Mutating an antibody Fv against a carrier domain-containing protein

Target, a carrier domain-containing protein from Alphaproteobacteria: MPLTSTALIHYLHDDLNIDQEIAPETELFSSGMLDSVAMTNIIMYLEETAGIVVRPADVTLENFDTVKAIVDYAHAGA

Starting Fv and first template, with VH and VL each numbered sequentially: VH: QVQLVQSGAEVKKPGSSVKVSCKASGYTFTNYLINWVRQAPGQGLEYLGIINPKYGKANYNEKFKGRVTITADKSTSTAYMELSSLRSEDTAVYYCARDLSGSSSSKGAFDVWGQGTMVTVSS VL: DVVMTQSPLSLPVTLGQPASISCRSSQSLDSDFFGRTLYWFQQRPGQSPRRLIYQVSNRASGVPDRFSGSGSGTDFTLKISRVEAEDVGVYYCMQLFYTPTTFGQGTKLEIK

Co-folded model of the target and the binder:
């Protein structure tokens, strides 16, 4: 199953215990909502659920600062 | 306890293909990625690609894309690397190496290596 | 591809003396989100490579504390404080930051 924004938002709430409202365009890292520990967990989640290999050079705000960007990144790397 | 055991040495003719196996034991195969690397005689190490055995998704060094195929068989805990259209410069020892899933840039990269498989390409 | 350049390529050392190996990357390995993805491997004669150092400075399990790593940006160093006979072999640095993964050309450590 391809990764969806809904699945990722669910993961952020349930597994990472983020209580704040998250929409696909919500700024995750540039806002200070998430930190580098959260980034590591998200990458592990992507590799486990989408079966992709995430390289550190791809871990940028352009690719990772919103749920939508992360989902688009995962689909492009699939 | 954790081991990667590779298939035996191969002698091949130019233009043929070779398939090297890498059998994992002592850990949960689908929790780790498998890298493939080669070393030509008297030379350094060269990266070929990586597979996520859980999903069978492989990524390749662009230099070898089109000639290398990396696969995994979950039922036998075995990863495979096949190199086609062999040339004399493909003569090398081929290694598999484990990488921790979810941390491709982290402390788990290349933590366990296979013993190597010598592939000789000779007319 | 990111080029990893080691020096020296050949390193004869007297037993008990320190050794130092340099690795330079053609692009910075600094990251805002991760530790730097610079690794060191040892390959003893006739053996597979063995990981010594991960993420610049962390010793892998079972690696003696006489091995240490340091560096940032493009310049990285592996040091052996007191060389022992078992340290003979070829040492490689590796970067995992950029695609594809690339290795240095190797430094052959010998006892003189």
């Amino acid at each position: 199953m391809p990764l969806t924004s809904t699945a990722l938002i669910h993961y952020l709430h349930d597994d990472l215990n983020i209580d704040q409202e998250i929409a696909p365009e919500t700024e995750l890292f540039s806002s200070g909502m998430l930190d580098s520990v959260a980034m590591t967990n998200i990458i592990m989640y992507l590799e486990e659920t989408a079966g992709i290999v995430v390289r550190p050079a791809d871990v940028t705000l352009e690719n990772f600062d919103t749920v939508k960007a992360i989902v688009d990144y995962a689909h492009a790397g699939a | 306890q954790v081991q990667l055991v590779q298939s035996g040495a191969e002698v091949k003719k130019p233009g043929s293909s070779v398939k090297v196996s890498c059998k994992a034991s002592g850990y949960t195969f689908t929790n780790y990625l498998i890298n493939w690397v080669r070393q030509a005689p008297g030379q350094g190490l060269e990266y070929l690609g990586i597979i996520n055995p859980k999903y069978g998704k492989a990524n390749y060094n662009e230099k070898f894309k089109g000639r290398v195929t990396i696969t995994a068989d979950k039922s036998t805990s075995t990863a495979y690397m096949e190199l086609s259209s062999l040339r004399s410069e493909d003569t090398a020892v081929y290694y598999c190496a484990r990488d921790l899933s979810g941390s491709s840039s982290s402390k788990g990269a290349f933590d366990v290596w296979g013993q190597g498989t010598m592939v000789t390409v000779s007319s | 591809d990111v080029v990893m350049t080691q020096s020296p390529l050949s390193l004869p050392v007297t037993l008990g003396q320190p050794a130092s190996i340099s690795c330079r990357s053609s692009q910075s390995l600094d990251s805002d989100f991760f530790g730097r993805t610079l690794y060191w491997f040892q390959q003893r004669p006739g053996q597979s490579p063995r990981r010594l150092i991960y993420q610049v400075s962390n010793r892998a399990s079972g690696v003696p504390d006489r091995f240490s790593g340091s560096g940032s940006g493009t310049d990285f160093t592996l040091k052996i404080s007191r060389v022992e006979a078992e340290d003979v072999g070829v040492y490689y640095c590796m970067q995992l930051f950029y695609t594809p993964t690339t290795f240095g050309q190797g430094t052959k450590l010998e006892i003189k």

None of these binders was made or assayed, so every structure and outcome here is computed.

Round 1. VH S101 grazes target E47, while VL F34 rests against target I43, P56 and V59. Does binding get worse or better with VH S101F and VL F34G? Prediction: most likely neither, and the template stays. The variant cannot be placed reliably on the target, so its contacts are unknown. Glycine removes a whole hydrophobic side chain, which suggests that either the ring at VL 34 is dispensable or the new VH phenylalanine offsets its loss.

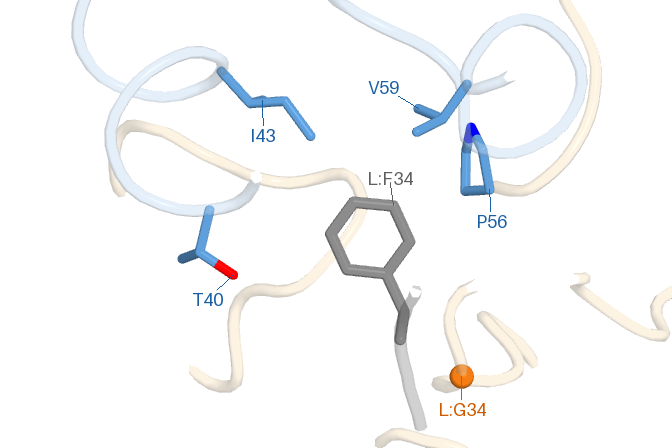
VL F34G beside target T40, I43, P56 and V59, with the old side chain gray, the new one orange and target residues blue. These views use one predicted model apiece and draw its polar contacts as dashes; some don't hold up in repeat predictions, and the text doesn't count them.

Round 2. In CDR-H3, the backbone of VH G102 hydrogen bonds to target E47, and VH S105 lies against target P56. Do VH G102A and VH S105D give a stronger binder, a weaker binder or no change? Prediction: a weaker binder, so neither mutation is kept. No dependable model of the complex emerges. Aspartate may be a poor neighbour for a nonpolar proline, but its effect cannot be separated from the alanine's.

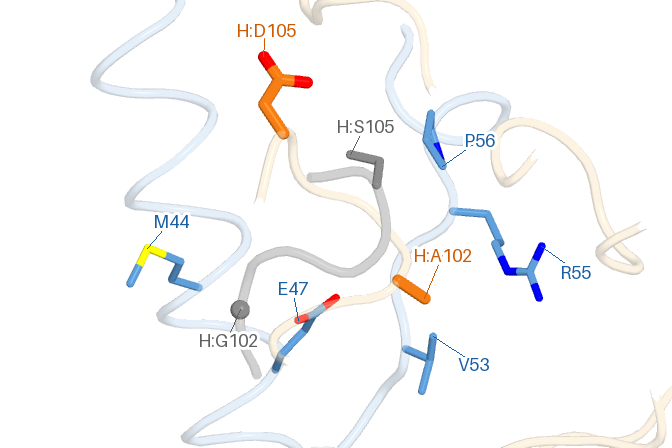
VH G102A and VH S105D, overlaid on the template's pose, near target M44, E47, V53, R55 and P56.

Round 3. The same residues, facing target E47 and P56, now receive larger, uncharged side chains. Is complex formation favoured or disfavoured by VH G102M and VH S105Y? Prediction: neither, and the template is unchanged. VH M102 keeps the backbone bond to target E47 and VH Y105 meets target I43, but the salt bridge from VH K54 to target E48 disappears. Gains and losses may cancel, and glycine does not seem essential at VH 102.

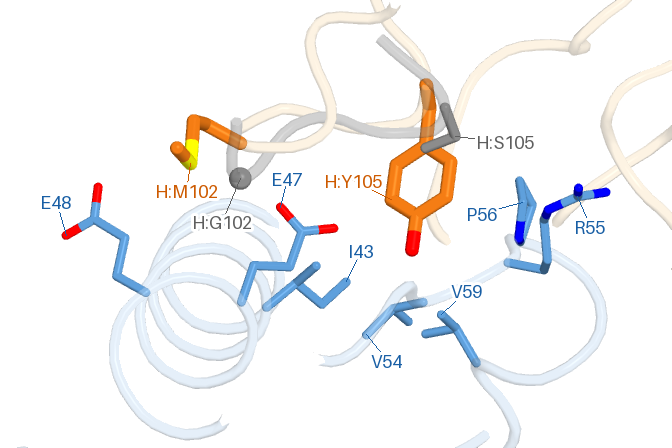
VH G102M and VH S105Y among target residues including I43, E47, E48 and P56.

Round 4. VH K54 forms a salt bridge with target E48, and VL P100 just reaches target R55. Would VH K54Y and VL P100S tighten or loosen the grip on the target? Prediction: loosen it, so both are dropped. The bound arrangement is uncertain. Tyrosine cannot supply lysine's positive charge, and serine may leave CDR-L3 floppier than proline does. Either could account for the decline.

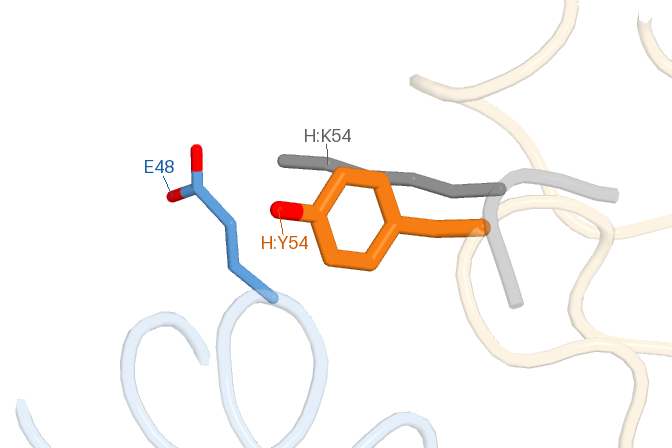
VH K54Y, superimposed on the template's pose, next to target E48.

Round 5. VH N52 brushes target E47. VL F97 covers target P56 and A57 and shares a backbone-to-backbone hydrogen bond with the latter. Could you tell me whether VH N52H and VL F97V improve affinity? Prediction: no, modelled affinity drops, and the template stands. The new contacts cannot be read with confidence. Valine may cover the target's proline less well than a ring does, or histidine may fit poorly in CDR-H2.

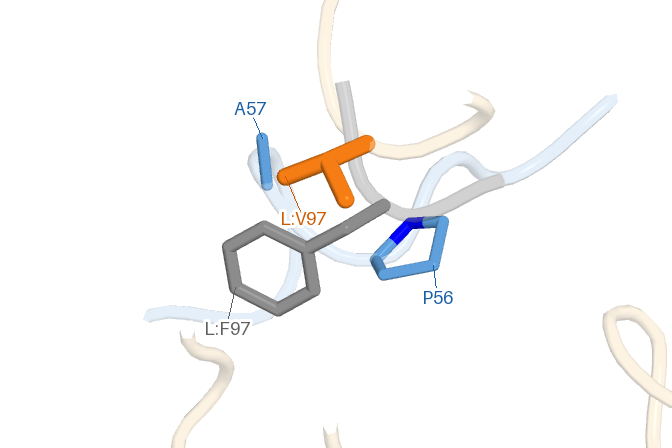
VL F97V with target P56 and A57.

Round 6. VH L33 makes slight contact with target V53, as VH S101 does with target E47. Does binding get worse or better with VH L33P and VH S101A? Prediction: worse, most likely, and the pair is set aside. There is no trustworthy structure to explain why. Proline restricts the backbone and removes its amide hydrogen, so it might distort CDR-H1, though the alanine could also contribute.

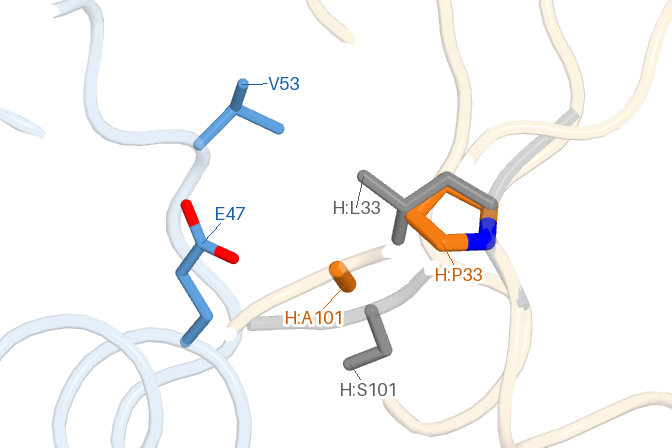
VH L33P and VH S101A, laid over the template's pose, with target E47 and V53.

Round 7. VL F34 sits against target I43, P56 and V59, and VL T37 skims that same proline. Where do VL F34Y and VL T37F belong: stronger binder, weaker binder or no change? Prediction: weaker binder, so the template remains. How this variant docks is unresolved. The added hydroxyl may be unwelcome on a nonpolar patch, and another ring could crowd CDR-L1.

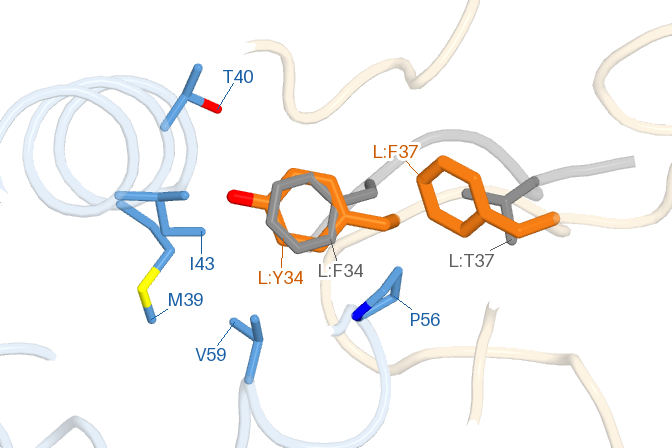
VL F34Y and VL T37F near target M39, T40, I43, P56 and V59.

Round 8. VH S101 lies at the fringe of target E47, and VL F34 still covers target I43, P56 and V59. Is complex formation favoured or disfavoured by VH S101L and VL F34L? Prediction: favoured, and this variant becomes the template. VL L34 keeps the ring's partners, while VH L101 only grazes target E47 and E48. Elsewhere VL F33 gains contact with target L61, and VH K57 leaves target G51. A smaller hydrophobic side chain at VL 34 may let its neighbour settle more closely, but neither leucine can be credited alone.

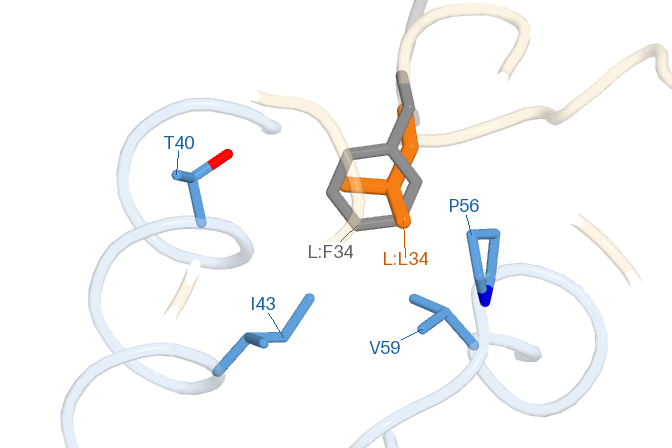
VL F34L with target T40, I43, P56 and V59.

Round 9. VL L34 now contacts target I43, P56 and V59, and the backbone of VL L96 hydrogen bonds to target R55. Would VL L34F and VL L96G tighten or loosen the grip? Prediction: loosen it greatly, so both leucines stay. The variant has no reliable modelled position. Restoring phenylalanine may undo part of the previous gain, and a flexible glycine may unsettle the backbone that holds target R55.

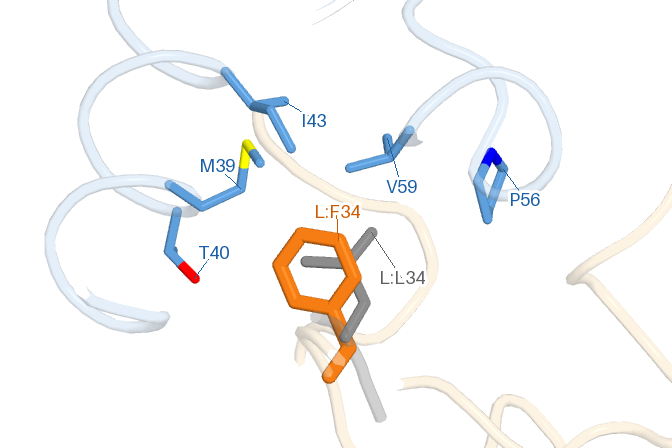
VL L34F beside target M39, T40, I43, P56 and V59.

Round 10. VL F33 nestles among target F29, M39, V59 and L61, while VL T101 hydrogen bonds to target R55. Do VL F33I and VL T101W improve affinity for the target? Prediction: no, computed affinity falls sharply, and neither is carried forward. With the complex poorly defined, the cause can only be inferred. Isoleucine may not span the hydrophobic patch, and tryptophan replaces a small hydroxyl-bearing side chain with bulk that could obstruct target R55.

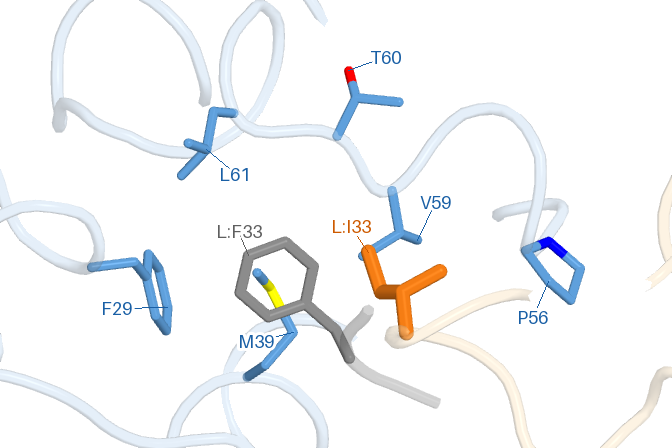
VL F33I, overlaid on the template's pose, among target F29, M39, P56, V59, T60 and L61.

Round 11. VL Y98 leans on target A57 and bonds through its backbone to target R55, which VL T101 also hydrogen bonds. Can you tell me whether binding gets worse or better with VL Y98M and VL T101Y? Prediction: much worse, most likely, and the template is retained. No new contacts can be assigned securely. Both aromatic replacements at VL 101 accompany large setbacks, hinting at limited room there, although each comes with a second mutation.

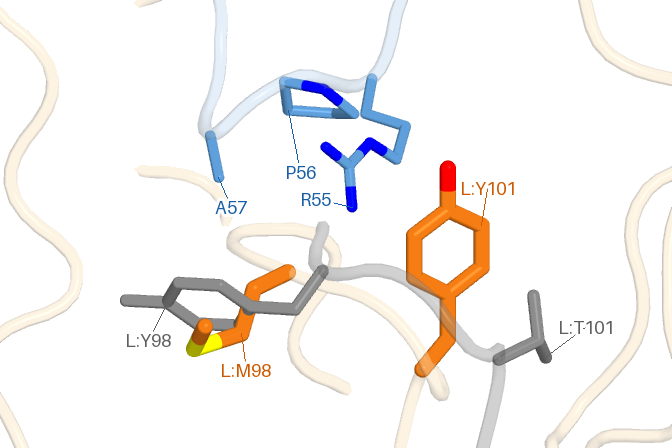
VL Y98M and VL T101Y near target R55, P56 and A57.

Round 12. VL F33 touches target F29, M39, V59 and L61, and VL L96 offers its backbone to target R55. Do VL F33I and VL L96F make a stronger binder, a weaker binder or no difference? Prediction: a weaker binder, so both are discarded. The binding geometry is again doubtful. This second decline with isoleucine fits a preference for a broad ring at VL 33, though extra bulk at VL 96 could also shift CDR-L3.

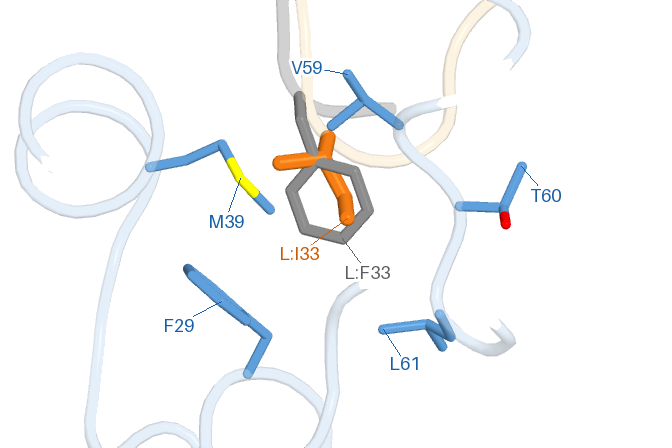
VL F33I with target F29, M39, V59, T60 and L61.

Round 13. VH S104 rests on target P56, and VL T99 only brushes target R55. Is complex formation favoured or disfavoured by VH S104Y and VL T99E? Prediction: favoured, and both join the template. VL E99 lies along target R55 and forms a salt bridge with it, whereas VH Y104 has no consistent target contact in this model. Pairing a carboxylate with the positive arginine is the likelier explanation, but the two mutations are not tried separately.

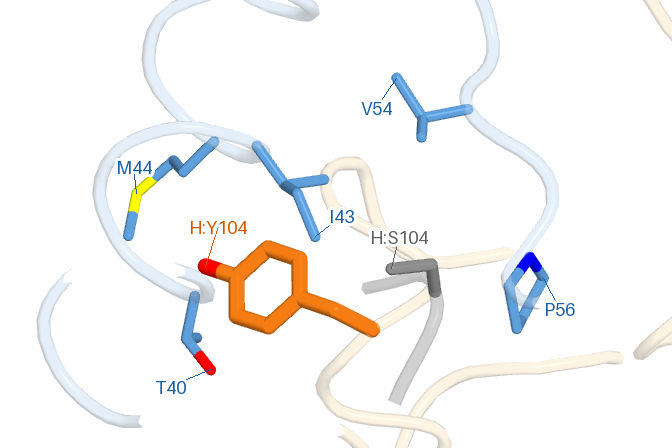
VH S104Y with target T40, I43, M44, V54 and P56.

Round 14. VL F33 contacts target F29, M39, V59 and L61, while VL F97 covers target P56 and A57 and bonds to the latter's backbone. Would VL F33M and VL F97Y tighten or loosen the grip? Prediction: loosen it, so the template holds. VL Y97 preserves the old contacts, but VL M33 trades target F29 for T60. VH Y55 loses its packing and hydrogen bond with target E48, and VL L96 loses its bond to target R55. Meanwhile VH I50 reaches target V53, and VH N52 meets target G51 and bonds to the backbone of target I52. The losses, including the aromatic contact with target F29, apparently outweigh the gains.

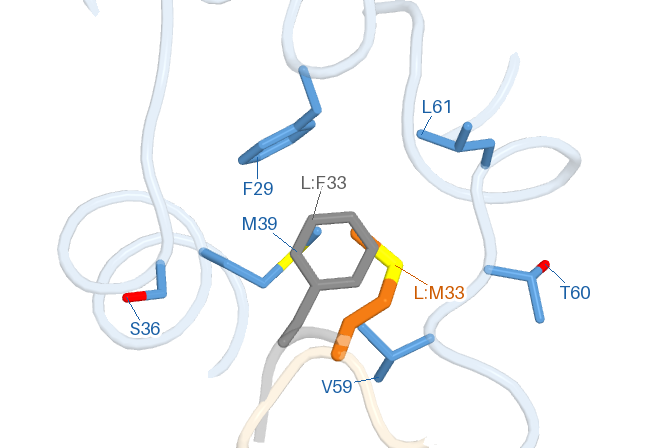
VL F33M among target F29, S36, M39, V59, T60 and L61.

Round 15. VH D99 has no lasting contact with the target, and VH S103 scarcely reaches target E47. Could you tell me whether VH D99T and VH S103G improve affinity? Prediction: yes, expected affinity improves, and both are kept. Neither new residue steadily touches the target, so their own contacts do not explain the result. Elsewhere VH L33 settles against target V53, and VL F33 adds target T60. Removing a charge and adding a glycine may help indirectly by reshaping CDR-H3.

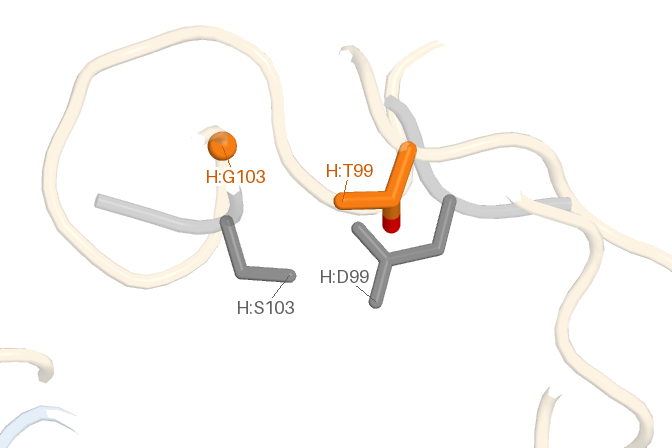
VH S103G and VH D99T, with no target residue near enough to be drawn.

The round 15 design is the best overall, combining VH D99T, S101L, S103G and S104Y with VL F34L and T99E. It is predicted to be a far better binder than the starting Fv, with moderate confidence in its modelled interface.

Final design: VH: QVQLVQSGAEVKKPGSSVKVSCKASGYTFTNYLINWVRQAPGQGLEYLGIINPKYGKANYNEKFKGRVTITADKSTSTAYMELSSLRSEDTAVYYCARTLLGGYSSKGAFDVWGQGTMVTVSS VL: DVVMTQSPLSLPVTLGQPASISCRSSQSLDSDFLGRTLYWFQQRPGQSPRRLIYQVSNRASGVPDRFSGSGSGTDFTLKISRVEAEDVGVYYCMQLFYEPTTFGQGTKLEIK

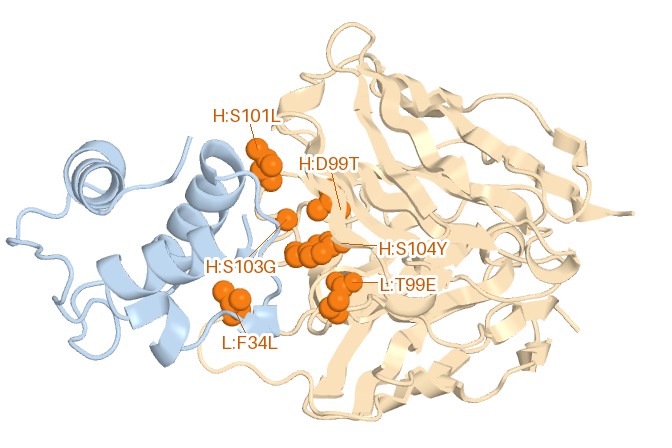
The whole final complex, with the target pale blue, the binder pale orange and side chains that differ from the start as orange spheres.

What does this target want from a binder? The predictions favour hydrophobic cover from CDR-L1: phenylalanine at VL 33 against target F29, M39, V59, T60 and L61, and leucine at VL 34 against target I43, P56 and V59. Around target R55 they favour a polar cradle, with glutamate at VL 99 for the salt bridge, a small hydrogen-bonding threonine at VL 101, and the backbones of VL L96 and Y98. Alongside it, VL F97 covers target P56 and A57.

In the final model, VH L33 and I50 supply nonpolar contact with target V53, VH L101 lies against target E47 and E48, and VH Y104 now rests on target V53, R55 and P56. The polar VH N52, K54 and Y55 hydrogen bond to the target backbone from E47 to T49, while the backbone of VH G102 holds target E47.

Because the mutations come in pairs, any single warning is tentative. The predictions weigh most heavily against variants with an aromatic residue at VL 101, or with glycine at VL 96 alongside phenylalanine at VL 34. They also discourage replacing the ring at VL 33, shrinking VL 97, removing the charge at VH 54, and placing proline at VH 33 or aspartate at VH 105.